# Reviewing a minibinder against a bacterial thioesterase-like protein

The target is a bacterial protein containing a fluoroacetyl-CoA-specific thioesterase-like domain, and the sequence here may cover only that domain. The site spans helices, strands and loops, mixing nonpolar surface with charged side chains.

Target sequence: MDTLKVGMTHSEEWEVTENLCTTRGDYKVFSTPSMTRFVEMASQSLAAPYLKPGQGQVGVSVNIRHLAPTPIGKKVRADVELTGIDRRRLTFKVKVFDDVEQVGEAEHDRFVIDVDKYIERLRKKIGPPQPGNQRPS

Starting binder, 87 residues: GKKVFEKYGLTITFAPGYDFINNELKKAVWVIIEDEKTGRRFTIVYYLKNGKLKEYQSGNYASKLSKKAEKFIEKESKKILEEWEKQ

Predicted complex (target, then binder):
């Protein structure tokens, strides 16, 4: 694959739609869980073009600070930088802005996985199906 | 395996990979779109469900694609995913 390198950047822009909001009295504002997802998706988008066939990526951690509110209908921008690579562990620094100010900051780790190995690990934990129960999926 | 196209005033990157979509591991394509005039970027993630192209809702800025760009992106995404499914 073309190689991921520390210092690579990506930006992502979202509109704050109702499904991304929490309600604060008469107001709807961009929620912290939505900002967290935004940080993850933007970081994933930076790395996605550089993964090899058979590879995926999963989140490891998100350390996020939601610094200011953004109303429904406004736009938010995530500015992502790849700041660390340790084997398959990727570290991103993310800043989130609306049209007024910086509204968030995060450090986010992702791990590049071999899909076959990841699924095998999951299968070990699931074990045999239990009678009378269906797993949600 | 990424593919990059410069068309319709956009830089369009198709990146096949795996993701968890609706709590299931799926083959998906990440379509990273940059508007060459404005520099604005957003991502659409597509997967196949029962042979039909479906958008995984992750980006909320896609409303400004021309019809030609949208058709191209959907056609190419479906082609990539169908070929991917045969492997």
């Amino acid at each position: 694959m073309d190689t991921l390198k520390v210092g690579m950047t990506h930006s992502e822009e979202w509109e704050v739609t109702e499904n991304l909001c929490t309600t604060r009295g008469d107001y709807k504002v961009f929620s912290t869980p939505s900002m967290t997802r935004f940080v993850e998706m933007a970081s994933q988008s930076l790395a996605a073009p550089y993964l090899k066939p058979g590879q995926g990526q999963v989140g490891v951690s998100v350390n996020i600070r939601h610094l200011a509110p953004t109303p429904i209908g406004k736009k938010v921008r995530a500015d992502v930088e790849l700041t660390g690579i340790d084997r398959r562990r990727l570290t991103f620094k993310v800043k989130v802005f609306d049209d007024v100010e910086q509204v968030g900051e995060a450090e986010h780790d992702r791990f590049v996985i071999d899909v076959d190995k990841y699924i095998e690990r999951l299968r070990k934990k699931i074990g045999p199906p239990q009678p009378g129960n269906q797993r949600p999926s | 395996g990424k593919k990059v196209f410069e068309k319709y005033g956009l830089t369009i990157t198709f990146a096949p990979g795996y993701d968890f979509i609706n709590n299931e591991l799926k083959k998906a394509v990440w379509v990273i779109i940059e508007d060459e005039k404005t520099g604005r970027r957003f991502t659409i993630v597509y997967y196949l469900k029962n042979g039909k192209l479906k958008e995984y809702q992750s980006g909320n800025y896609a409303s400004k694609l021309s019809k030609k760009a949208e058709k191209f992106i959907e056609k190419e995404s479906k082609k990539i995913l169908e070929e991917w499914e045969k492997q």

At the start, binder W30 and I32 lie against the target helix that runs through Q44, A48 and P49. Binder Y18, F20 and L25 cover target V115, Y118 and I119, while binder R41 pairs its backbone with target E13.

All structures and binding effects here are computed rather than measured, and may be mistaken. Each step makes one or two swaps in the parent, the best design so far.

## Step 1: S58E

Binder S58, in a loop, only grazes target W14 and M41. Glutamate here is computed to be neutral, so the parent stands. The new side chain forms a salt bridge with target R37, whose benefit may be offset by the cost of taking both charges out of water.

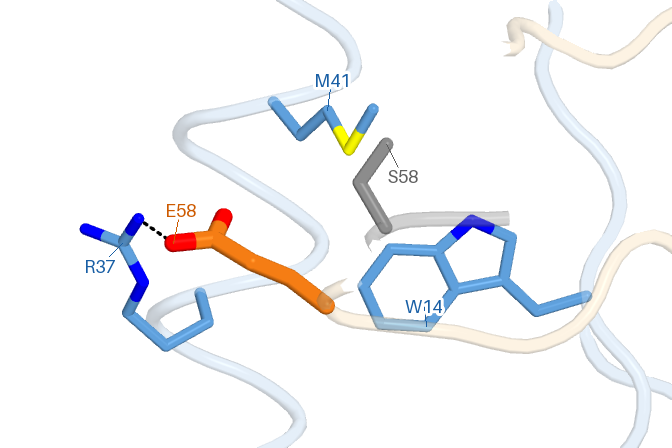
S58E, with the old side chain in gray, the new one in orange, and target W14, R37 and M41 in blue. Each close-up shows one of several predicted models, with close polar atoms joined by dashes; the text goes by what most predictions agree on, which may be fewer bonds.

## Step 2: D19A

On the binder's second strand, D19 hydrogen-bonds to target Q44. Trimming it to alanine makes no clear computed difference, and D19 stays. Alanine has no lasting contact with the target, which suggests that the hydrogen bond contributes little.

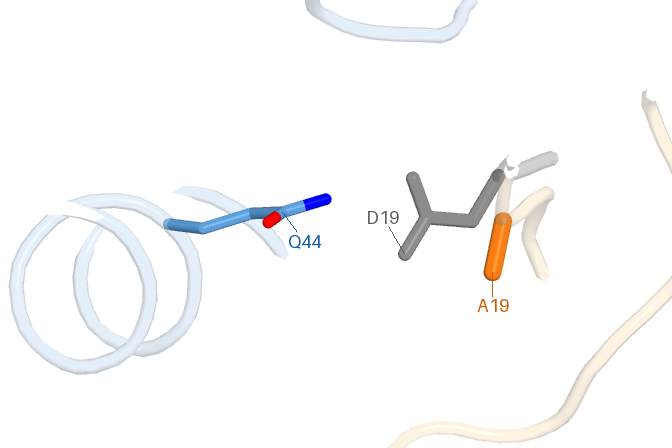
D19A beside target Q44.

## Step 3: Y61M

Binder loop residue Y61 makes only faint contact with target E13. The swap to methionine is computed to be favorable and is carried forward.

M61 rests against target E13 and W14. Target E15 also gains a backbone hydrogen bond with binder G59, a hydrogen bond with N60 and a salt bridge with K64. The flexible side chain probably fits where the ring cannot, letting the whole loop settle along the target strand.

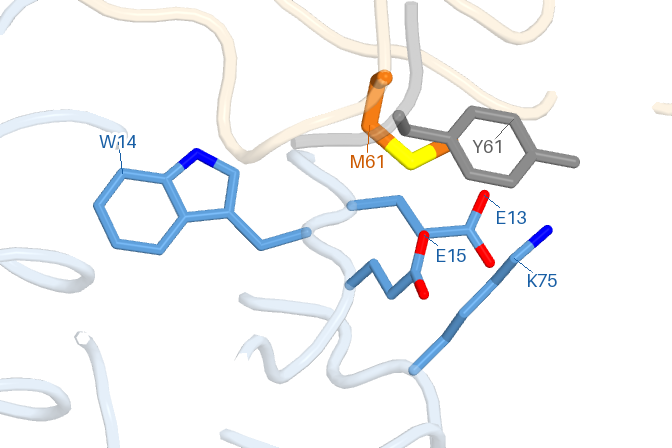
Y61M with target E13, W14, E15 and K75.

## Step 4: Y56Q

Y56, on the binder's fifth strand, brushes target R37. Glutamine is computed to be unfavorable, and tyrosine stays. Q56 touches R37 just as lightly, while binder N60 loses its bond to target E15 and binder R40 gains contact with target E13. The ring may help position the nearby loop.

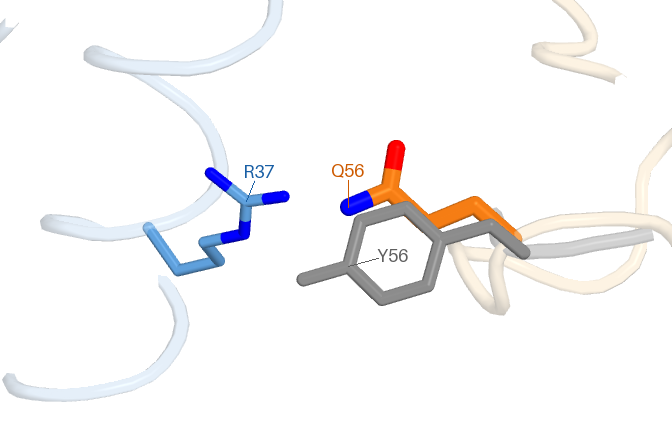
Y56Q next to target R37.

## Step 5: F42K

F42, on the binder's fourth strand, scarcely reaches target E12 and E13. Lysine in its place is computed to be strongly unfavorable and is dropped.

Despite its charge, K42 engages those glutamates no better. Binder G59 and N60 lose their bonds to target E15, and binder F20 leaves target I119. Such scattered losses suggest that phenylalanine supports the binder's own shape.

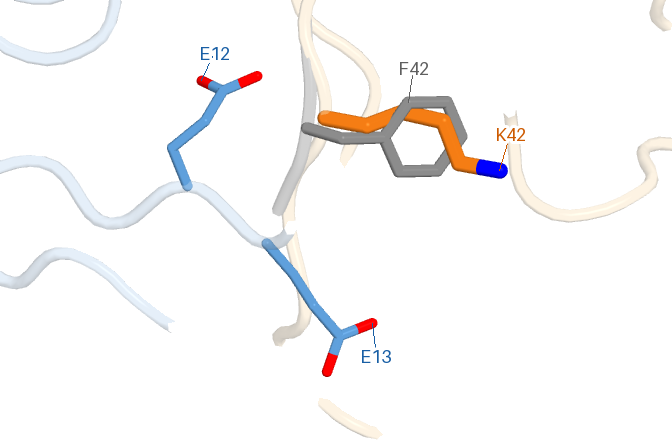
F42K with target E12 and E13.

## Step 6: R40W

Binder R40, also on the fourth strand, sits near the like charge of target K75. The swap is computed to be strongly unfavorable, so arginine remains.

W40 removes that charge pairing and lies against target E13, but the backbone bond between binder G59 and target E15 disappears. The bulky ring may disturb the loop. Arginine may also suit the acidic E13, with which it forms a salt bridge in the starting design.

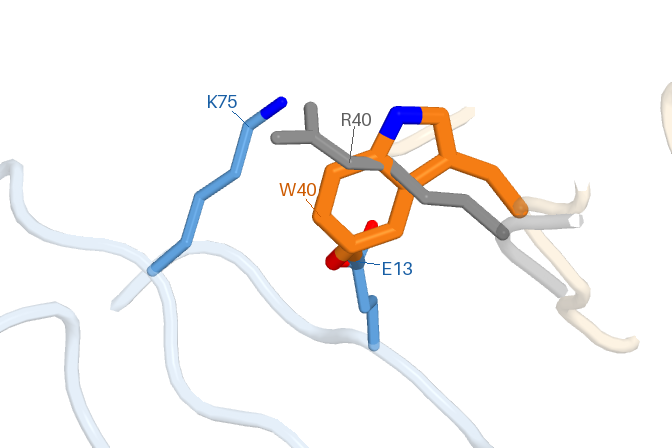
R40W with target E13 and K75.

## Step 7: I32R and R40E

I32, on the binder's third strand, contacts target P49, and binder R40 is still near target K75. Together these swaps are computed to be unfavorable, and neither is kept.

R32 touches target P49 and hydrogen-bonds to target H10 and the S45 backbone. E40 forms a salt bridge with target K75 but presses on the like-charged E13. Position 40 may simply trade one repulsion for another, though the two swaps' effects cannot be separated.

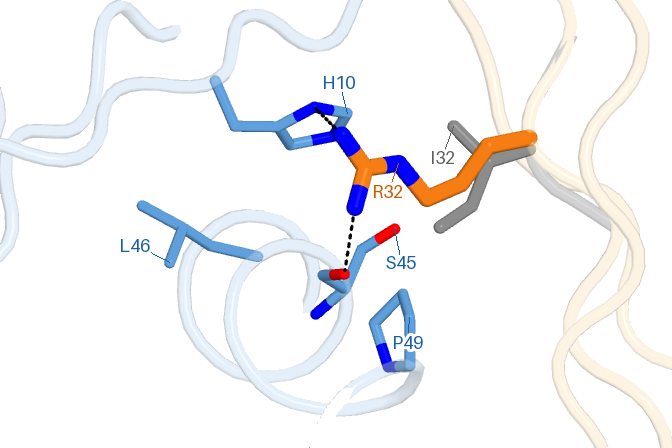
I32R among target H10, S45, L46 and P49.

## Step 8: L25A and F42S

Binder L25, on the third strand, covers target V115 and I119, while F42 skims target E12 and E13. Shrinking both is computed to be strongly unfavorable, leaving the parent in place.

A25 reaches only V115, and S42 has no stable target contact. The binder's loop rearranges too, with G59 losing its bond to target E15. Reduced nonpolar cover and weaker internal support could both contribute.

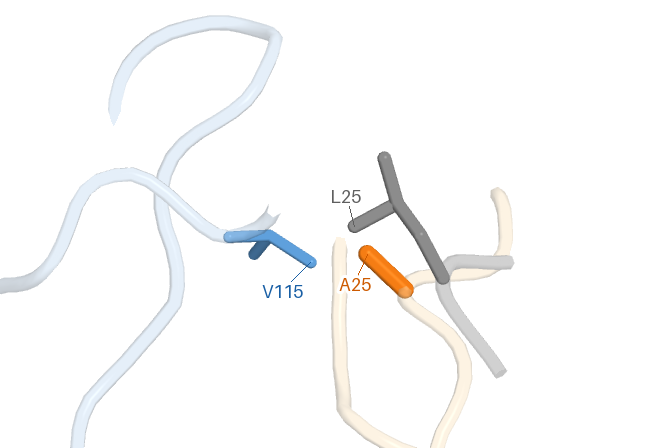
L25A near target V115, with the old binder laid onto the new pose.

## Step 9: G17Q

G17, on the binder's second strand, has no persistent contact with the target. Glutamine is computed to be favorable, giving a new parent.

Q17 lies against target A48 and L51 and hydrogen-bonds to target Q57. Binder Y18 gains a backbone bond with target Q55, and binder T13 reaches target P49. The side chain appears to fill a vacant space and steady the strand.

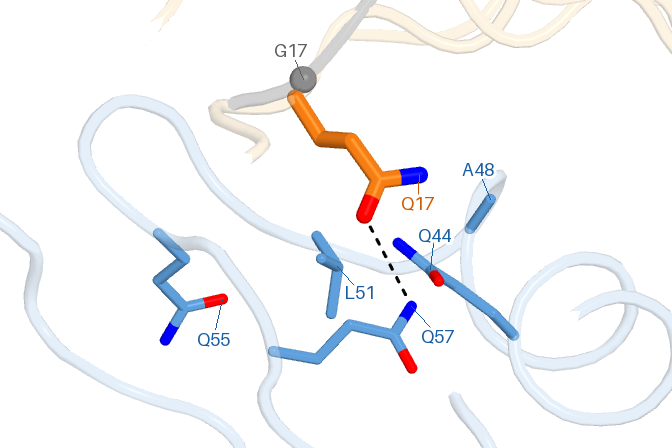
G17Q with target Q44, A48, L51, Q55 and Q57.

## Step 10: Q17A and M61Y

This step shortens binder Q17, which touches target A48, L51 and Q57, and restores tyrosine in place of M61, which touches target E13 and W14. The pair is computed to be unfavorable and is discarded.

Both replacements make only glancing contacts, and the hydrogen bonds to target Q57 and Q55 vanish. This agrees with steps 3 and 9, without showing which swap costs more.

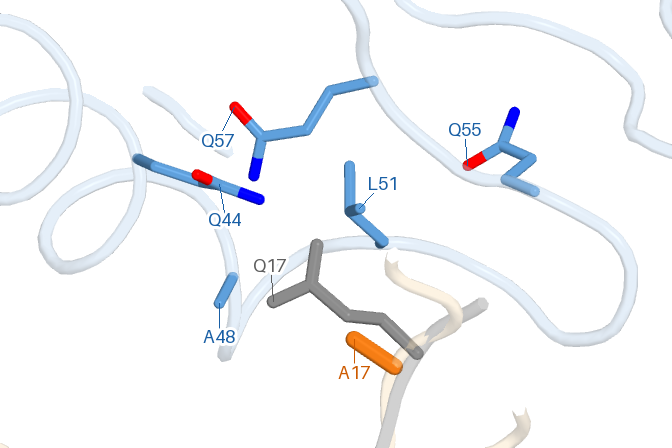
Q17A with target Q44, A48, L51, Q55 and Q57.

## Step 11: I32M

In this parent, binder I32 rests on target S45 and P49. Methionine is computed to be unfavorable, so isoleucine stays. M32 touches the same residues, and the contacts do not explain the result. Isoleucine's branched shape may suit the strand better.

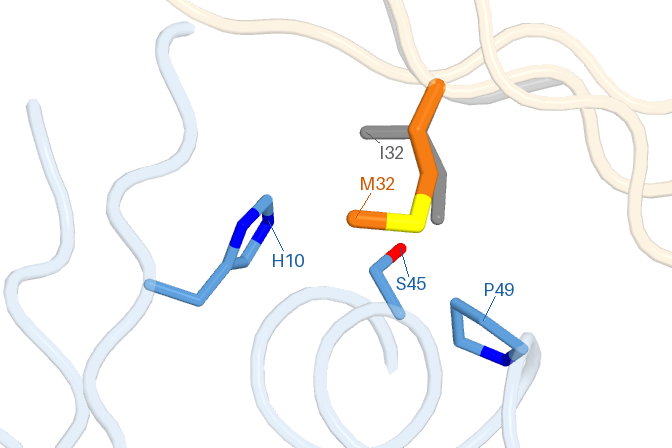
I32M beside target H10, S45 and P49.

## Step 12: K2L and G59I

Both positions lie in binder loops, with K2 against target P49 and G59 bonded backbone to backbone with target E15. The combination is computed to be strongly unfavorable and is not kept.

L2 still touches P49. I59 meets target W14, but both it and binder N60 lose their bonds to E15, and binder Y18 loses its bond to target Q55. Glycine may allow a loop shape that isoleucine resists, although K2L could share the blame.

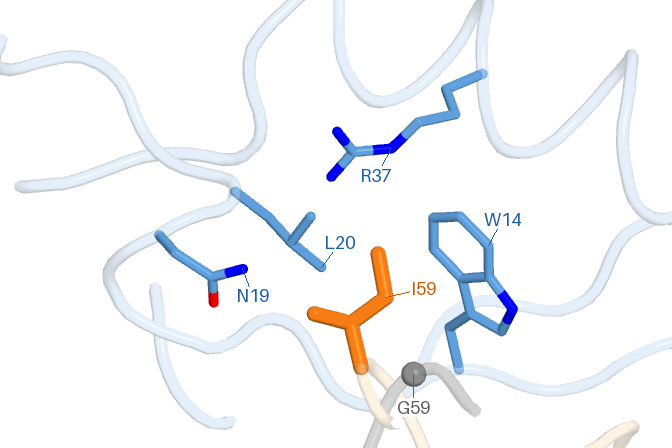
G59I with target W14, N19, L20 and R37.

## Step 13: W30F and R41L

On the binder's third strand, W30 spans target M41, Q44, S45 and A48. On the fourth, R41 touches target H10 and pairs with the E13 backbone. The computed outcome is essentially unchanged, and the parent stands.

F30 keeps all of tryptophan's partners except S45. L41 retains both of arginine's contacts and adds target S11. A smaller ring and an intact backbone pairing seem sufficient.

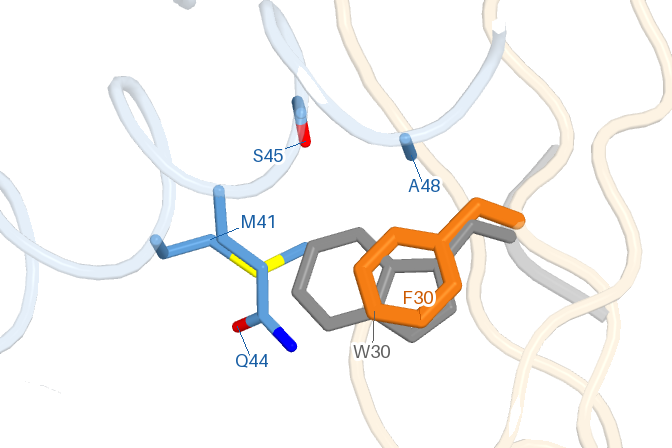
W30F against target M41, Q44, S45 and A48.

## Step 14: V29L and Q57E

Binder V29, on the third strand, makes no regular target contact, and binder Q57, on the fifth, touches target M41. These swaps are computed to be favorable, and both enter the parent.

E57 contacts target W14, R37 and M41, forming a salt bridge with R37, while L29 stays off the interface. The charge pair is a plausible cause, but a bridge to R37 brings no gain in step 1, and leucine may improve the binder's internal packing.

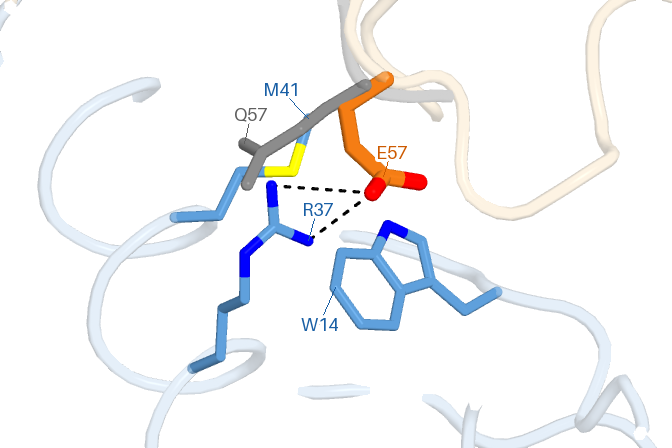
Q57E with target W14, R37 and M41.

## Step 15: E36Q and R41K

Binder loop residue E36 has no settled target partner, while R41 hydrogen-bonds to target H10 and pairs with the E13 backbone. The two swaps are computed to be neutral and are left behind. Q36 also finds no partner. K41 loses the H10 hydrogen bond but keeps the packing and backbone pairing, again suggesting a tolerant position.

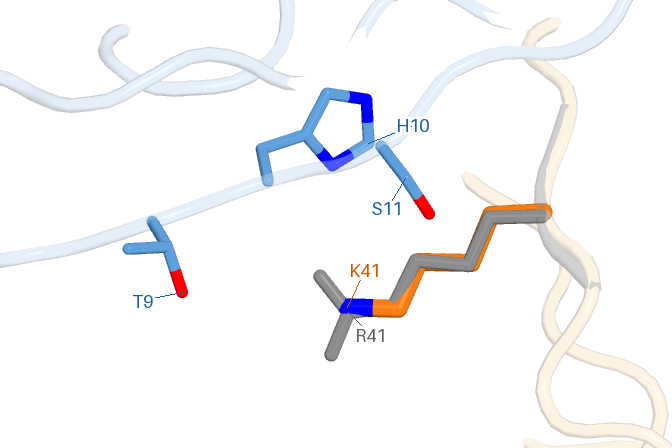
R41K near target T9, H10 and S11.

## Step 16: N60G

In the binder's loop, N60 hydrogen-bonds to target E15 and leans on target T17. Removing its side chain has little computed effect, so the parent is retained. G60 only grazes E15, which implies that asparagine's contacts are dispensable.

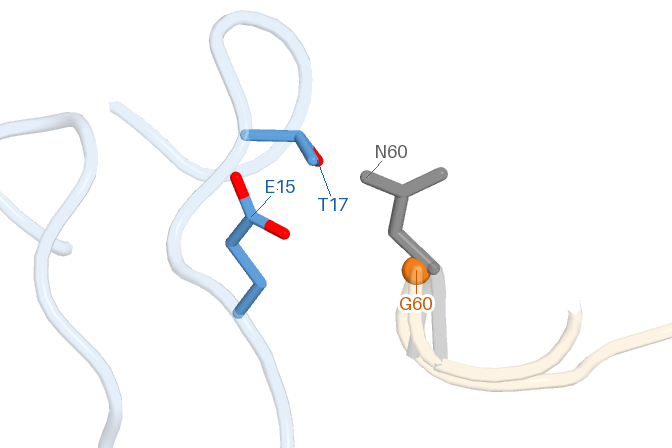
N60G with target E15 and T17.

## The design with G17Q, V29L, Q57E and Y61M

The best design is the one from step 14. Relative to the start it is computed to be strongly favorable, and its interface is predicted with confidence.

Final binder: GKKVFEKYGLTITFAPQYDFINNELKKALWVIIEDEKTGRRFTIVYYLKNGKLKEYESGNMASKLSKKAEKFIEKESKKILEEWEKQ

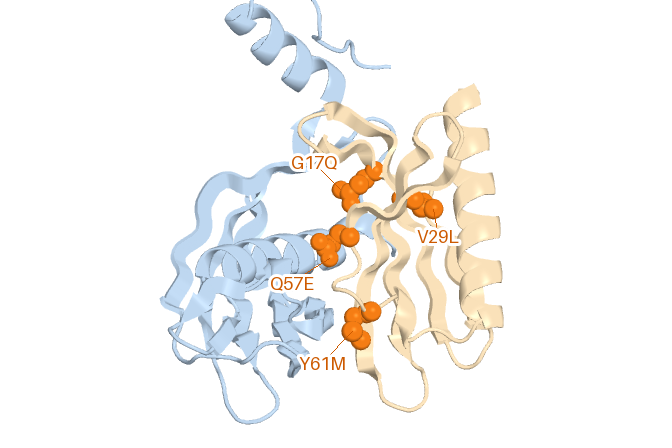
The final complex, with the target in pale blue, the binder in pale orange and the changed side chains as orange spheres.

## What this target wants

Along the target's helices, the predictions favor nonpolar cover with a polar anchor. Glutamine at binder position 17 serves target A48, L51 and Q57, an aromatic ring at 30 spans target M41 to A48, and isoleucine at 32 covers target P49. Binder F20 and L25 shield the patch around target I119, though neither is tested alone.

Along the target strand from E13 to E15, the predictions favor backbone pairing through binder positions 41 and 59, with methionine at 61. Glutamate at 57, facing target R37, is favored together with leucine at 29. The binder's side chains at 19, 41 and 60 look more negotiable.

The predictions argue against making binder F42 or Y56 smaller and polar, replacing R40 with tryptophan, or lengthening I32. Bulk at 59 and an acid at 40 are also suspect, on the evidence of paired swaps. An added salt bridge is not enough by itself, and every large predicted setback coincides with losing the backbone bond between binder position 59 and target E15.